Nanobody substitutions against the Celiavirus minor tail protein

Target, the minor tail protein of Celiavirus: MSTIPYRLYNGTVNTGGPYVYWSGPAGMRVRLTHLVCCNTDTSPITLRIVVAGSSPLVIVPDVEIPASGIFTLDTPIDLGVEADLAWSASDTGLHLYLSGVISDS

Starting nanobody (VHH), numbered sequentially along the chain: QVQLVESGGGLVQAGDSLRLSCAASGLTSSNYVLGWFRQAPGREREFVASIRVSNGNTYGTDSVKGRFAISRDNAKNTMYLQMNSLKPEDTAVYYCAARENEGGGPPKEYWGQGTQVTVSS

The two are predicted to dock like this:
Amino acid sequence: MSTIPYRLYNGTVNTGGPYVYWSGPAGMRVRLTHLVCCNTDTSPITLRIVVAGSSPLVIVPDVEIPASGIFTLDTPIDLGVEADLAWSASDTGLHLYLSGVISDS
Amino acid sequence: QVQLVESGGGLVQAGDSLRLSCAASGLTSSNYVLGWFRQAPGREREFVASIRVSNGNTYGTDSVKGRFAISRDNAKNTMYLQMNSLKPEDTAVYYCAARENEGGGPPKEYWGQGTQVTVSS
Repeated sequence: MSTIPYRLYNGTVNTGGPYVYWSGPAGMRVRLTHLVCCNTDTSPITLRIVVAGSSPLVIVPDVEIPASGIFTLDTPIDLGVEADLAWSASDTGLHLYLSGVISDS
Repeated sequence: QVQLVESGGGLVQAGDSLRLSCAASGLTSSNYVLGWFRQAPGREREFVASIRVSNGNTYGTDSVKGRFAISRDNAKNTMYLQMNSLKPEDTAVYYCAARENEGGGPPKEYWGQGTQVTVSS
């Protein structure tokens, strides 16, 4: 059993939505430990991230990231078993990096 | 190979109900998220609702909350969208979709052909 965080998601952030773009593996507990989002564009872009479900819970509430800015969360969040993350950006240009730990539930 | 086939669309009056079906084949694991999207003429495709195959957890967009319900028959690999209290603005082609994580990057996506829903006032 490893407690060392590793890559959960590295990629762009889709516009529209939020839609589910990352899903924890079946039967596995997910702990999100690091979130970094870089705005590579010349204009501010907003980021929204939620835990999907019948009563969605907001992780990142439409945070405005300035041009060339970086947004981070370094406080661990225990997402529970088989968590689904949904996200959206107001425009293209965000790069999102999620790290964490996946373990047996 | 994942294949998705929608059915159940049609022409109805405002206030009516419809149930859409999506027959899914080729799901090789329980790690899929199945969903419904819709696209009205001249508009961008938009998310409606999703269901996680492994545990049945659902998620829906605010504009249909309380009116639409997504569900799944595990034995038949069939997903449903129950649409109640339909409004003319619900008129669109409805698409079934499946998504699976692909190694910590953007998910692999599969799409159905779409089924037309038309709601007259």

All structures and binding effects described here were computed rather than measured.

1. The first candidate carried S30D, N57R and G105N, and was expected to reduce affinity relative to the starting nanobody. Originally, binder S30 in CDR1 had grazed target A26, binder G105 in CDR3 had grazed target Y9 and N10, and binder N57 in CDR2 had lacked a steady partner. The variant could not be placed reliably on the target, so its contacts offered no explanation. The starting design remained the incumbent, the best design so far.

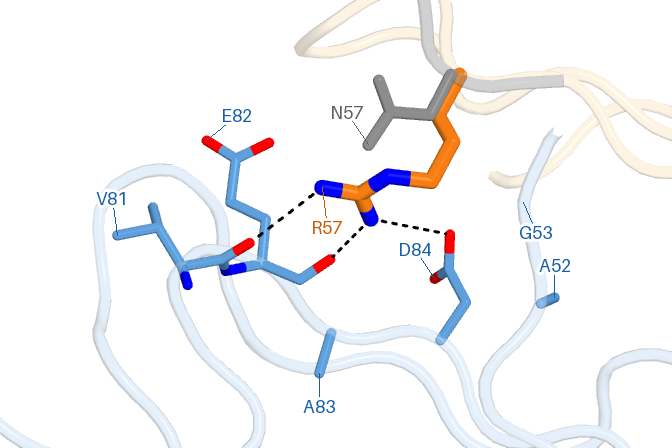
N57R near target G53, E82 and D84, with the old side chain in gray, the new one in orange and target residues in blue. These views use one predicted model apiece and draw its polar contacts as dashes; the text goes by what most predictions agree on, which may be fewer bonds.

2. Combining N57R, N101G and G105N was expected to leave affinity about unchanged. Binder R57 now lay against target G53, hydrogen-bonded to the backbone of target V81 and E82, and formed a salt bridge with target D84. Binder N105 bonded to the target N10 backbone, and binder E102 settled against target P25. However, removing the binder N101 side chain cost its packing against target W22 and S23 and its hydrogen bond to the S23 backbone. Gains and losses may have cancelled, and the incumbent stayed.

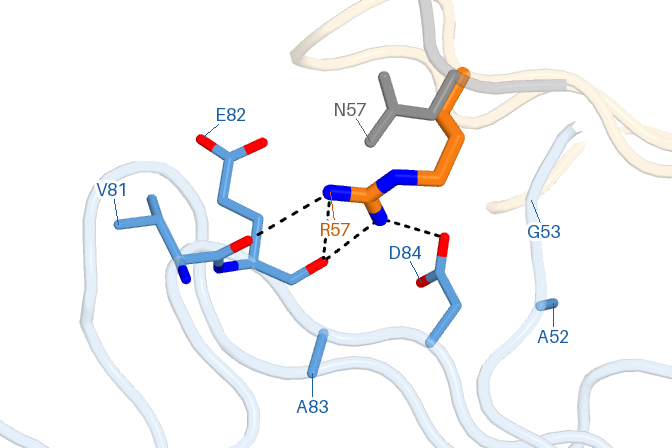
N57R beside target G53, V81, E82 and D84.

3. With N31H, P106L and P107F, the expectation was reduced affinity. In the incumbent, binder N31 hydrogen-bonded to the target A26 backbone, binder P106 brushed target Y9, and binder P107 rested on target Y21. Replacing consecutive prolines could have loosened CDR3, but no dependable complex emerged to support that idea. None of the substitutions was kept.

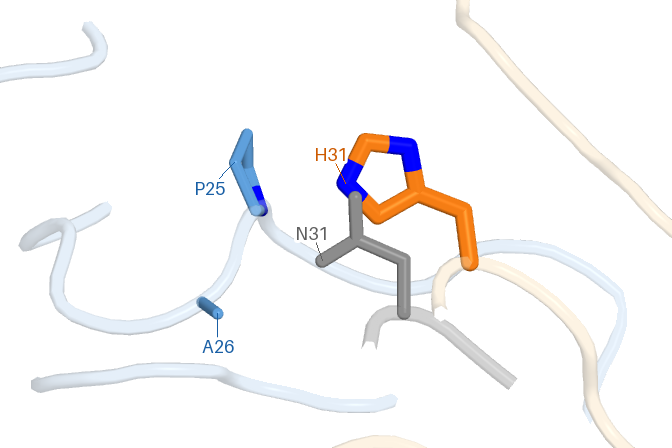
N31H with target P25 and A26.

4. R99G, G103S and G104A, all in CDR3, were together expected to reduce affinity greatly. Binder R99 had made only light contact with target Y19, V20 and Y21, binder G103 had no regular partner, and binder G104 had shared a backbone hydrogen bond with target N10. The new binding geometry was uncertain. Because glycine permits backbone angles that other residues disfavor, redistributing it may have changed the loop's shape.

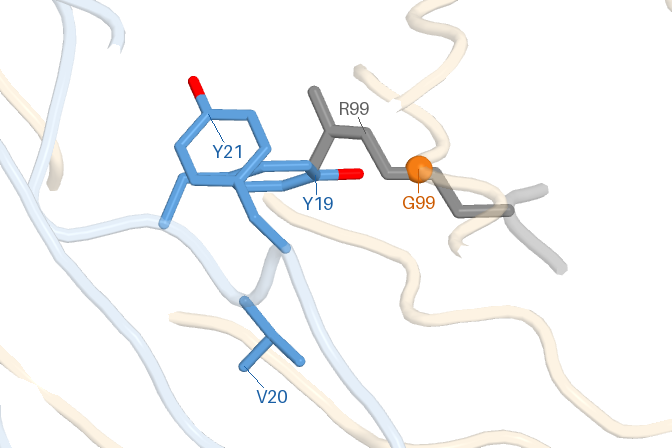
R99G alongside target Y19, V20 and Y21.

5. A candidate bearing N55T, Y59K and G105R was expected to reduce affinity sharply. Binder N55 had hydrogen-bonded to target E82, while the ring of binder Y59 had covered target A52, G53, P56 and A86. Those small, largely nonpolar residues plausibly suited an aromatic ring better than a flexible, charged lysine. With several changes and no trustworthy pose, however, the loss could not be assigned to Y59K alone.

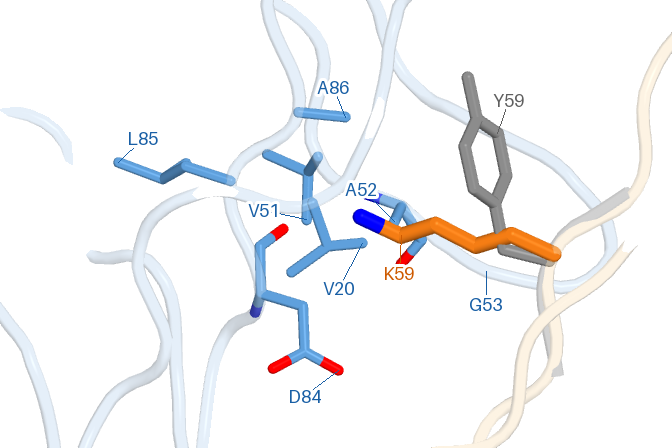
Y59K, laid onto the incumbent's pose, near target A52, G53 and A86.

6. S50K, Y59F and G103S came next, and were expected to reduce affinity by a wide margin. Binder S50 had just reached target V20, so a long lysine there may have crowded the interface. Phenylalanine preserved the ring that binder Y59 had set against the target patch around P56, but removed its hydroxyl. The complex was too uncertain to distinguish these possibilities, and the candidate was dropped.

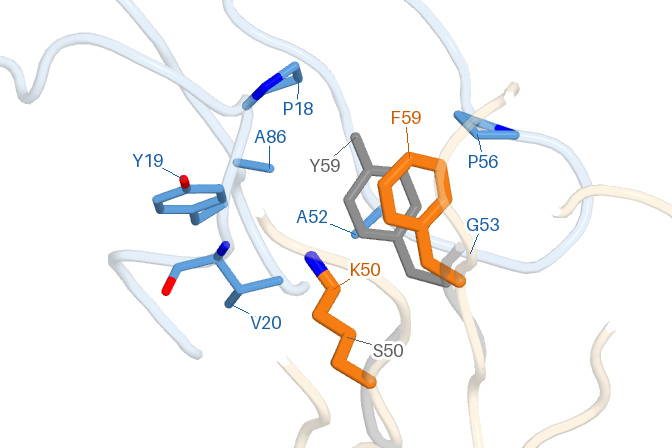
Y59F and S50K, superimposed on the incumbent's pose, with target P18, V20, A52 and P56.

7. For R52L, Y59F and G104A, a large reduction in affinity was expected. Binder R52 had formed a salt bridge with target D84, lain against target E82 and D84, and hydrogen-bonded to the backbone of target G24 and E82. A leucine side chain could supply neither the charge nor the hydrogen bonds for this acidic site. That was a likely contributor, although the variant had no reliable placement and its other substitutions had also appeared in unfavorable candidates.

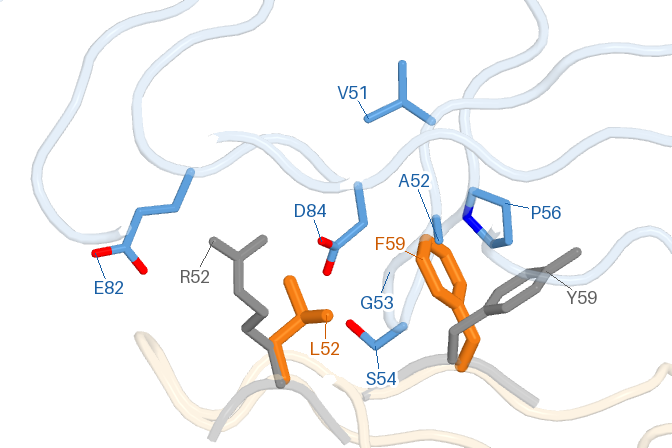
Y59F and R52L, overlaid on the incumbent's pose, with target G53, P56, E82 and D84.

8. The set R52L, N55Q and R99T was expected to reduce affinity severely. It removed the arginine facing target E82 and D84, lengthened the binder amide that had bonded to E82, and shortened the side chain near target Y19 to Y21. No convincing pose was obtained. The recurrence of R52L with different companions was consistent with a need for arginine there, without isolating it.

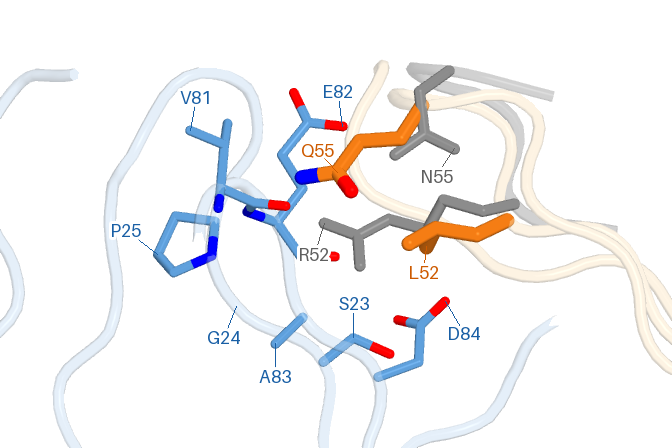
R52L and N55Q, placed on the incumbent's pose, near target G24, E82 and D84.

9. Y59D, G104L and G105H gave a candidate expected to reduce affinity substantially. Aspartate put a short, negative side chain where binder Y59 had covered target A52, G53, P56 and A86, and burying a charge there would probably be costly. The other substitutions added bulk to the glycine stretch near target N10. New contacts could not be established, and the incumbent was retained.

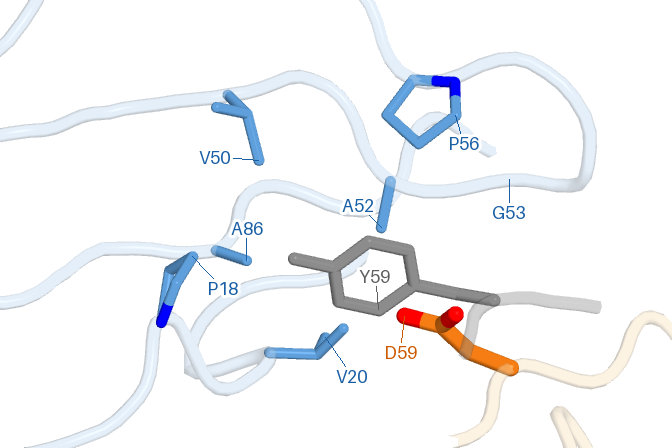
Y59D among target A52, G53, P56 and A86.

10. Introducing R52P, R99N and N101H was expected to reduce affinity. Proline could not reproduce the salt bridge from binder R52 to target D84, and histidine changed the group with which binder N101 had bonded to the target S23 backbone. Binder R99 had been only loosely engaged. Lost polar contacts were a reasonable explanation, but the variant's position on the target remained unresolved.

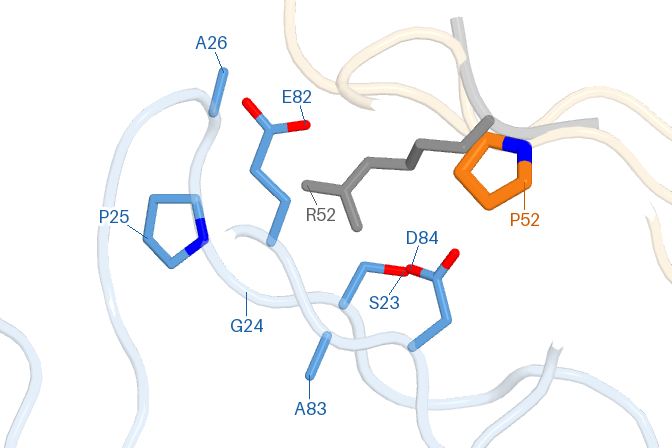
R52P, mapped onto the incumbent's pose, with target G24, E82 and D84.

11. T58H, Y59A and R99L were expected to reduce affinity greatly. Binder T58 had bonded to target S54 backbone to backbone, an interaction that another side chain could in principle preserve. Alanine at binder position 59, by contrast, removed the ring that had spanned target A52, G53, P56 and A86. Although no credible complex resulted, the outcome matched that of every earlier candidate lacking this tyrosine.

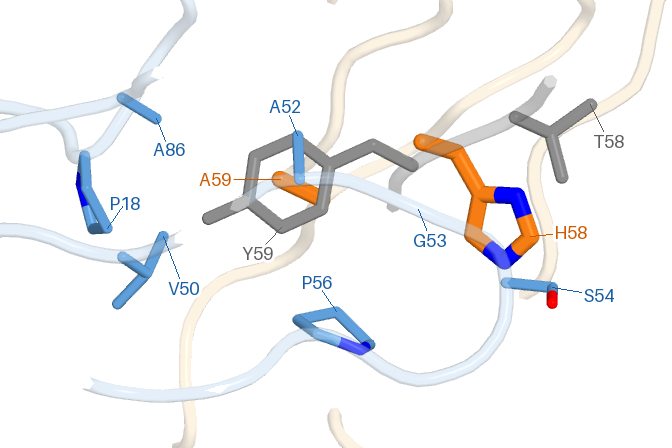
Y59A and T58H with target A52, G53, S54 and P56.

12. The binder substitutions S54Y, T58Q and P106Y were expected to reduce affinity steeply. The small hydroxyl side chain of binder S54 had hydrogen-bonded to target E82, and binder P106 had only skimmed target Y9. Tyrosine carries its hydroxyl much farther from the backbone than serine does, so it may not have fitted beside target E82. The predicted arrangement was too doubtful to confirm this.

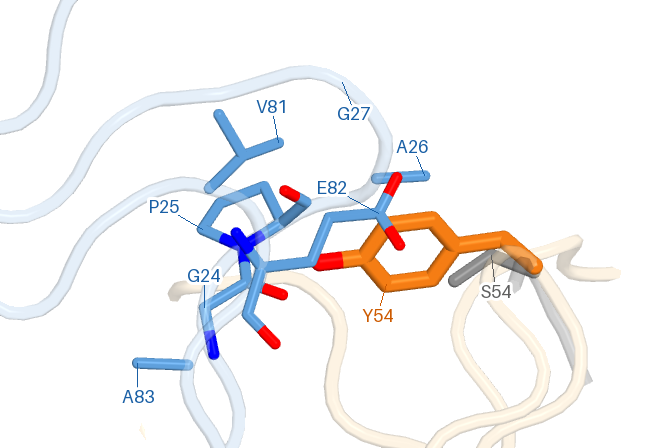
Binder S54Y, laid onto the incumbent's pose, near target P25, A26 and E82.

13. With R99D, G104P and P107V, much reduced affinity was expected. These changes reversed the binder's charge near target Y19 to Y21, constrained the backbone that had bonded to target N10, and removed the proline ring resting on target Y21. A distorted CDR3 was plausible, though there was no secure pose to inspect. The starting design was still the incumbent.

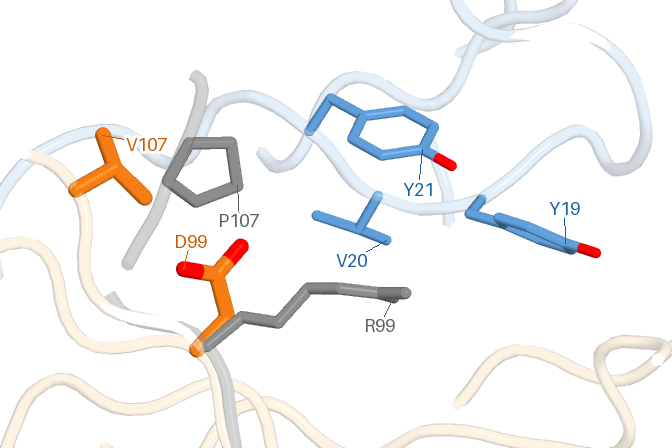
R99D and P107V, overlaid on the incumbent's pose, with target Y19, V20 and Y21.

14. N57R, P106E and E109H were together expected to enhance affinity. Where binder N57 had been unengaged, R57 reached target G53, the E82 backbone and the D84 carboxylate, adding positive charge at the acidic site. Binder E106 replaced a glancing contact at target Y9 with packing against target G11 and T12 and hydrogen bonds to the T12 side chain and backbone. Binder H109 lay against target Y19 and Y21, whereas E109 had only brushed Y21. Elsewhere, binder R99 gained packing on target Y19 and a hydrogen bond to target S23, while binder N31 lost its bond to target A26. Each substitution added contacts, so none could take sole credit. All were carried forward in the new incumbent.

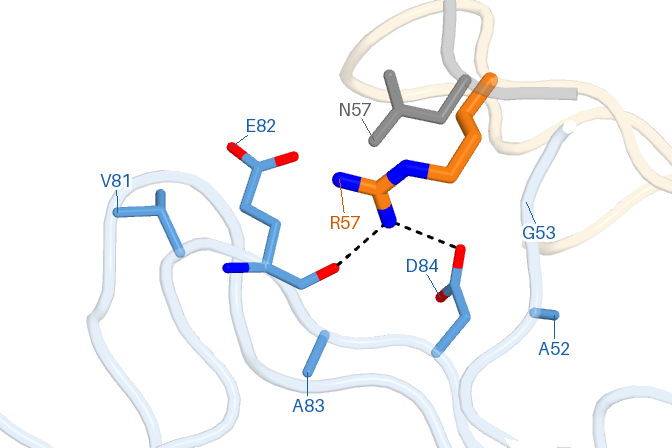
N57R with target G53, E82 and D84.

15. Adding R99N, G105N and K108F to that design was expected to enhance affinity greatly. Binder N99 kept the hydrogen bond to the target V20 backbone but gave up the arginine's packing and its bond to target S23. Binder N105, replacing a barely engaged glycine, hydrogen-bonded to target T12 and met target N14 through packing and a bond from its own backbone. Binder F108 settled on target Y19, where K108 had made no lasting contact, and binder P107 also reached that tyrosine. The hydrogen bonds from binder G104 to target N10 and from binder E106 to target T12 disappeared. The added ring packing and the N105 contacts probably outweighed those losses, and this candidate became the incumbent.

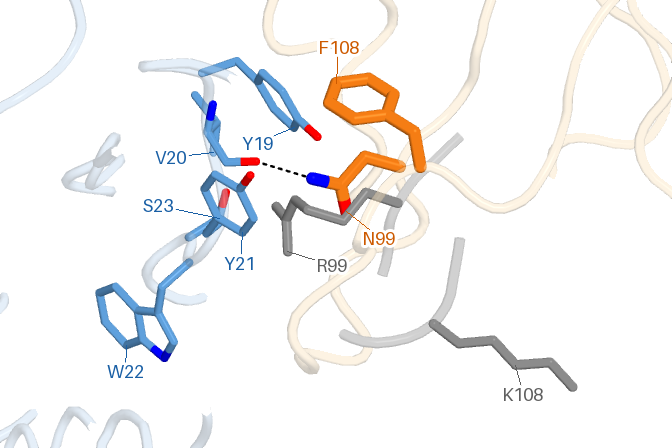
R99N and K108F beside target Y19, V20, Y21 and S23.

16. N101W, combined with the reversions N105G and F108K, was expected to reduce affinity sharply. Binder W101 spread over target W22, S23 and P25 but lacked the asparagine's hydrogen bond to the S23 backbone. The reverted positions lost their hold on target T12, N14 and Y19. Binder P107 also left target Y19, and binder Y59 lost a hydrogen bond to the target P18 backbone. New packing by binder F47, R52 and H109, on target P18, D84 and Y21 respectively, apparently did not compensate. The tryptophan's own effect could not be separated from the reversions, and the incumbent stood.

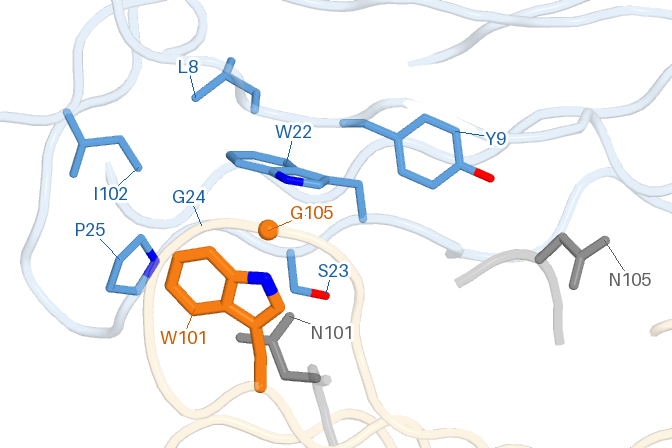
N101W and N105G with target Y9, W22, S23 and P25.

17. The reversions R57N, N105G and F108K were expected to reduce affinity by a large margin. Binder N57 lost the arginine's contacts with target G53, V81, E82 and D84, binder G105 merely grazed target R7, Y9 and N10, and binder K108 no longer engaged target Y19. The nanobody shifted, bringing binder N31, V33 and N99 to target S23, V20 and Y19, respectively. Meanwhile, binder Y59 lost its bond to target P18, and binder N101 and P107 lost their packing on target S23 and Y19. This supported the joint value of binder R57, N105 and F108 without ranking them, and the reversions were discarded.

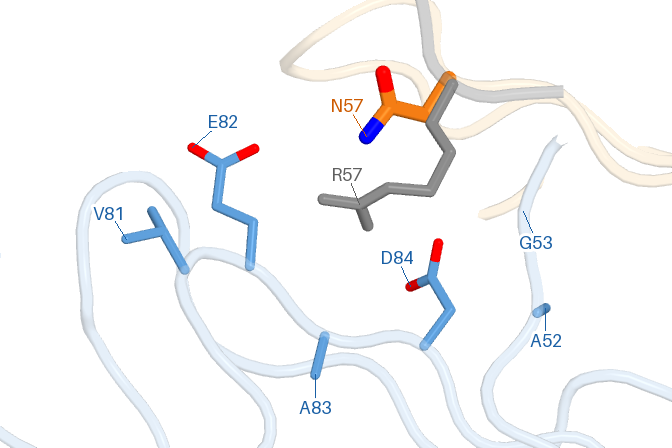
R57N near target G53, V81, E82 and D84.

The best design overall was candidate 15, which carried N57R, R99N, G105N, P106E, K108F and E109H and was expected to enhance affinity greatly over the start. Its complex was predicted with confidence, and its sequence was: QVQLVESGGGLVQAGDSLRLSCAASGLTSSNYVLGWFRQAPGREREFVASIRVSNGRTYGTDSVKGRFAISRDNAKNTMYLQMNSLKPEDTAVYYCAANENEGGNEPFHYWGQGTQVTVSS

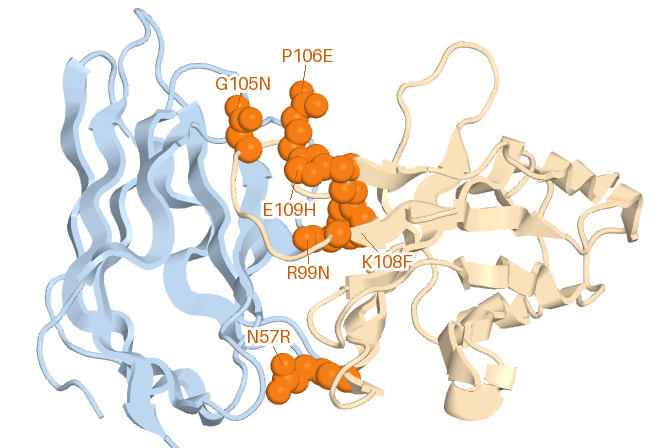
The whole final complex, with the target in pale blue, the binder in pale orange and side chains that differ from the start as orange spheres.

The predictions favored a binder that met target E82 and D84 with positive charge and hydrogen-bond donors from CDR2. Arginines at binder positions 52 and 57 supplied salt bridges and bonds to the target backbone, supported by the small polar side chains of binder S54 and N55. Nearby, binder T58 paired its backbone with target S54, and binder Y59 covered target P18, V50, A52, G53, P56 and A86 while bonding to the P18 backbone.

Around target Y19 and Y21, the predictions favored rings: binder framework residues F37 and F47 and CDR3 residue F108 lay against Y19, and binder P107 touched both tyrosines. Short neutral amides suited the neighboring polar groups, with binder N99 bonding to the target V20 backbone, binder N101 to the target S23 backbone, and binder N105 to target T12.

The predictions disfavored candidates that replaced binder R52, Y59, G104 or P107, put bulky residues at binder positions 50 or 54, or gave up N105 and F108 together. Even phenylalanine at position 59 appeared only in candidates with much lower expected affinity. Because substitutions always came in groups, these preferences were better supported for combinations than for any single residue.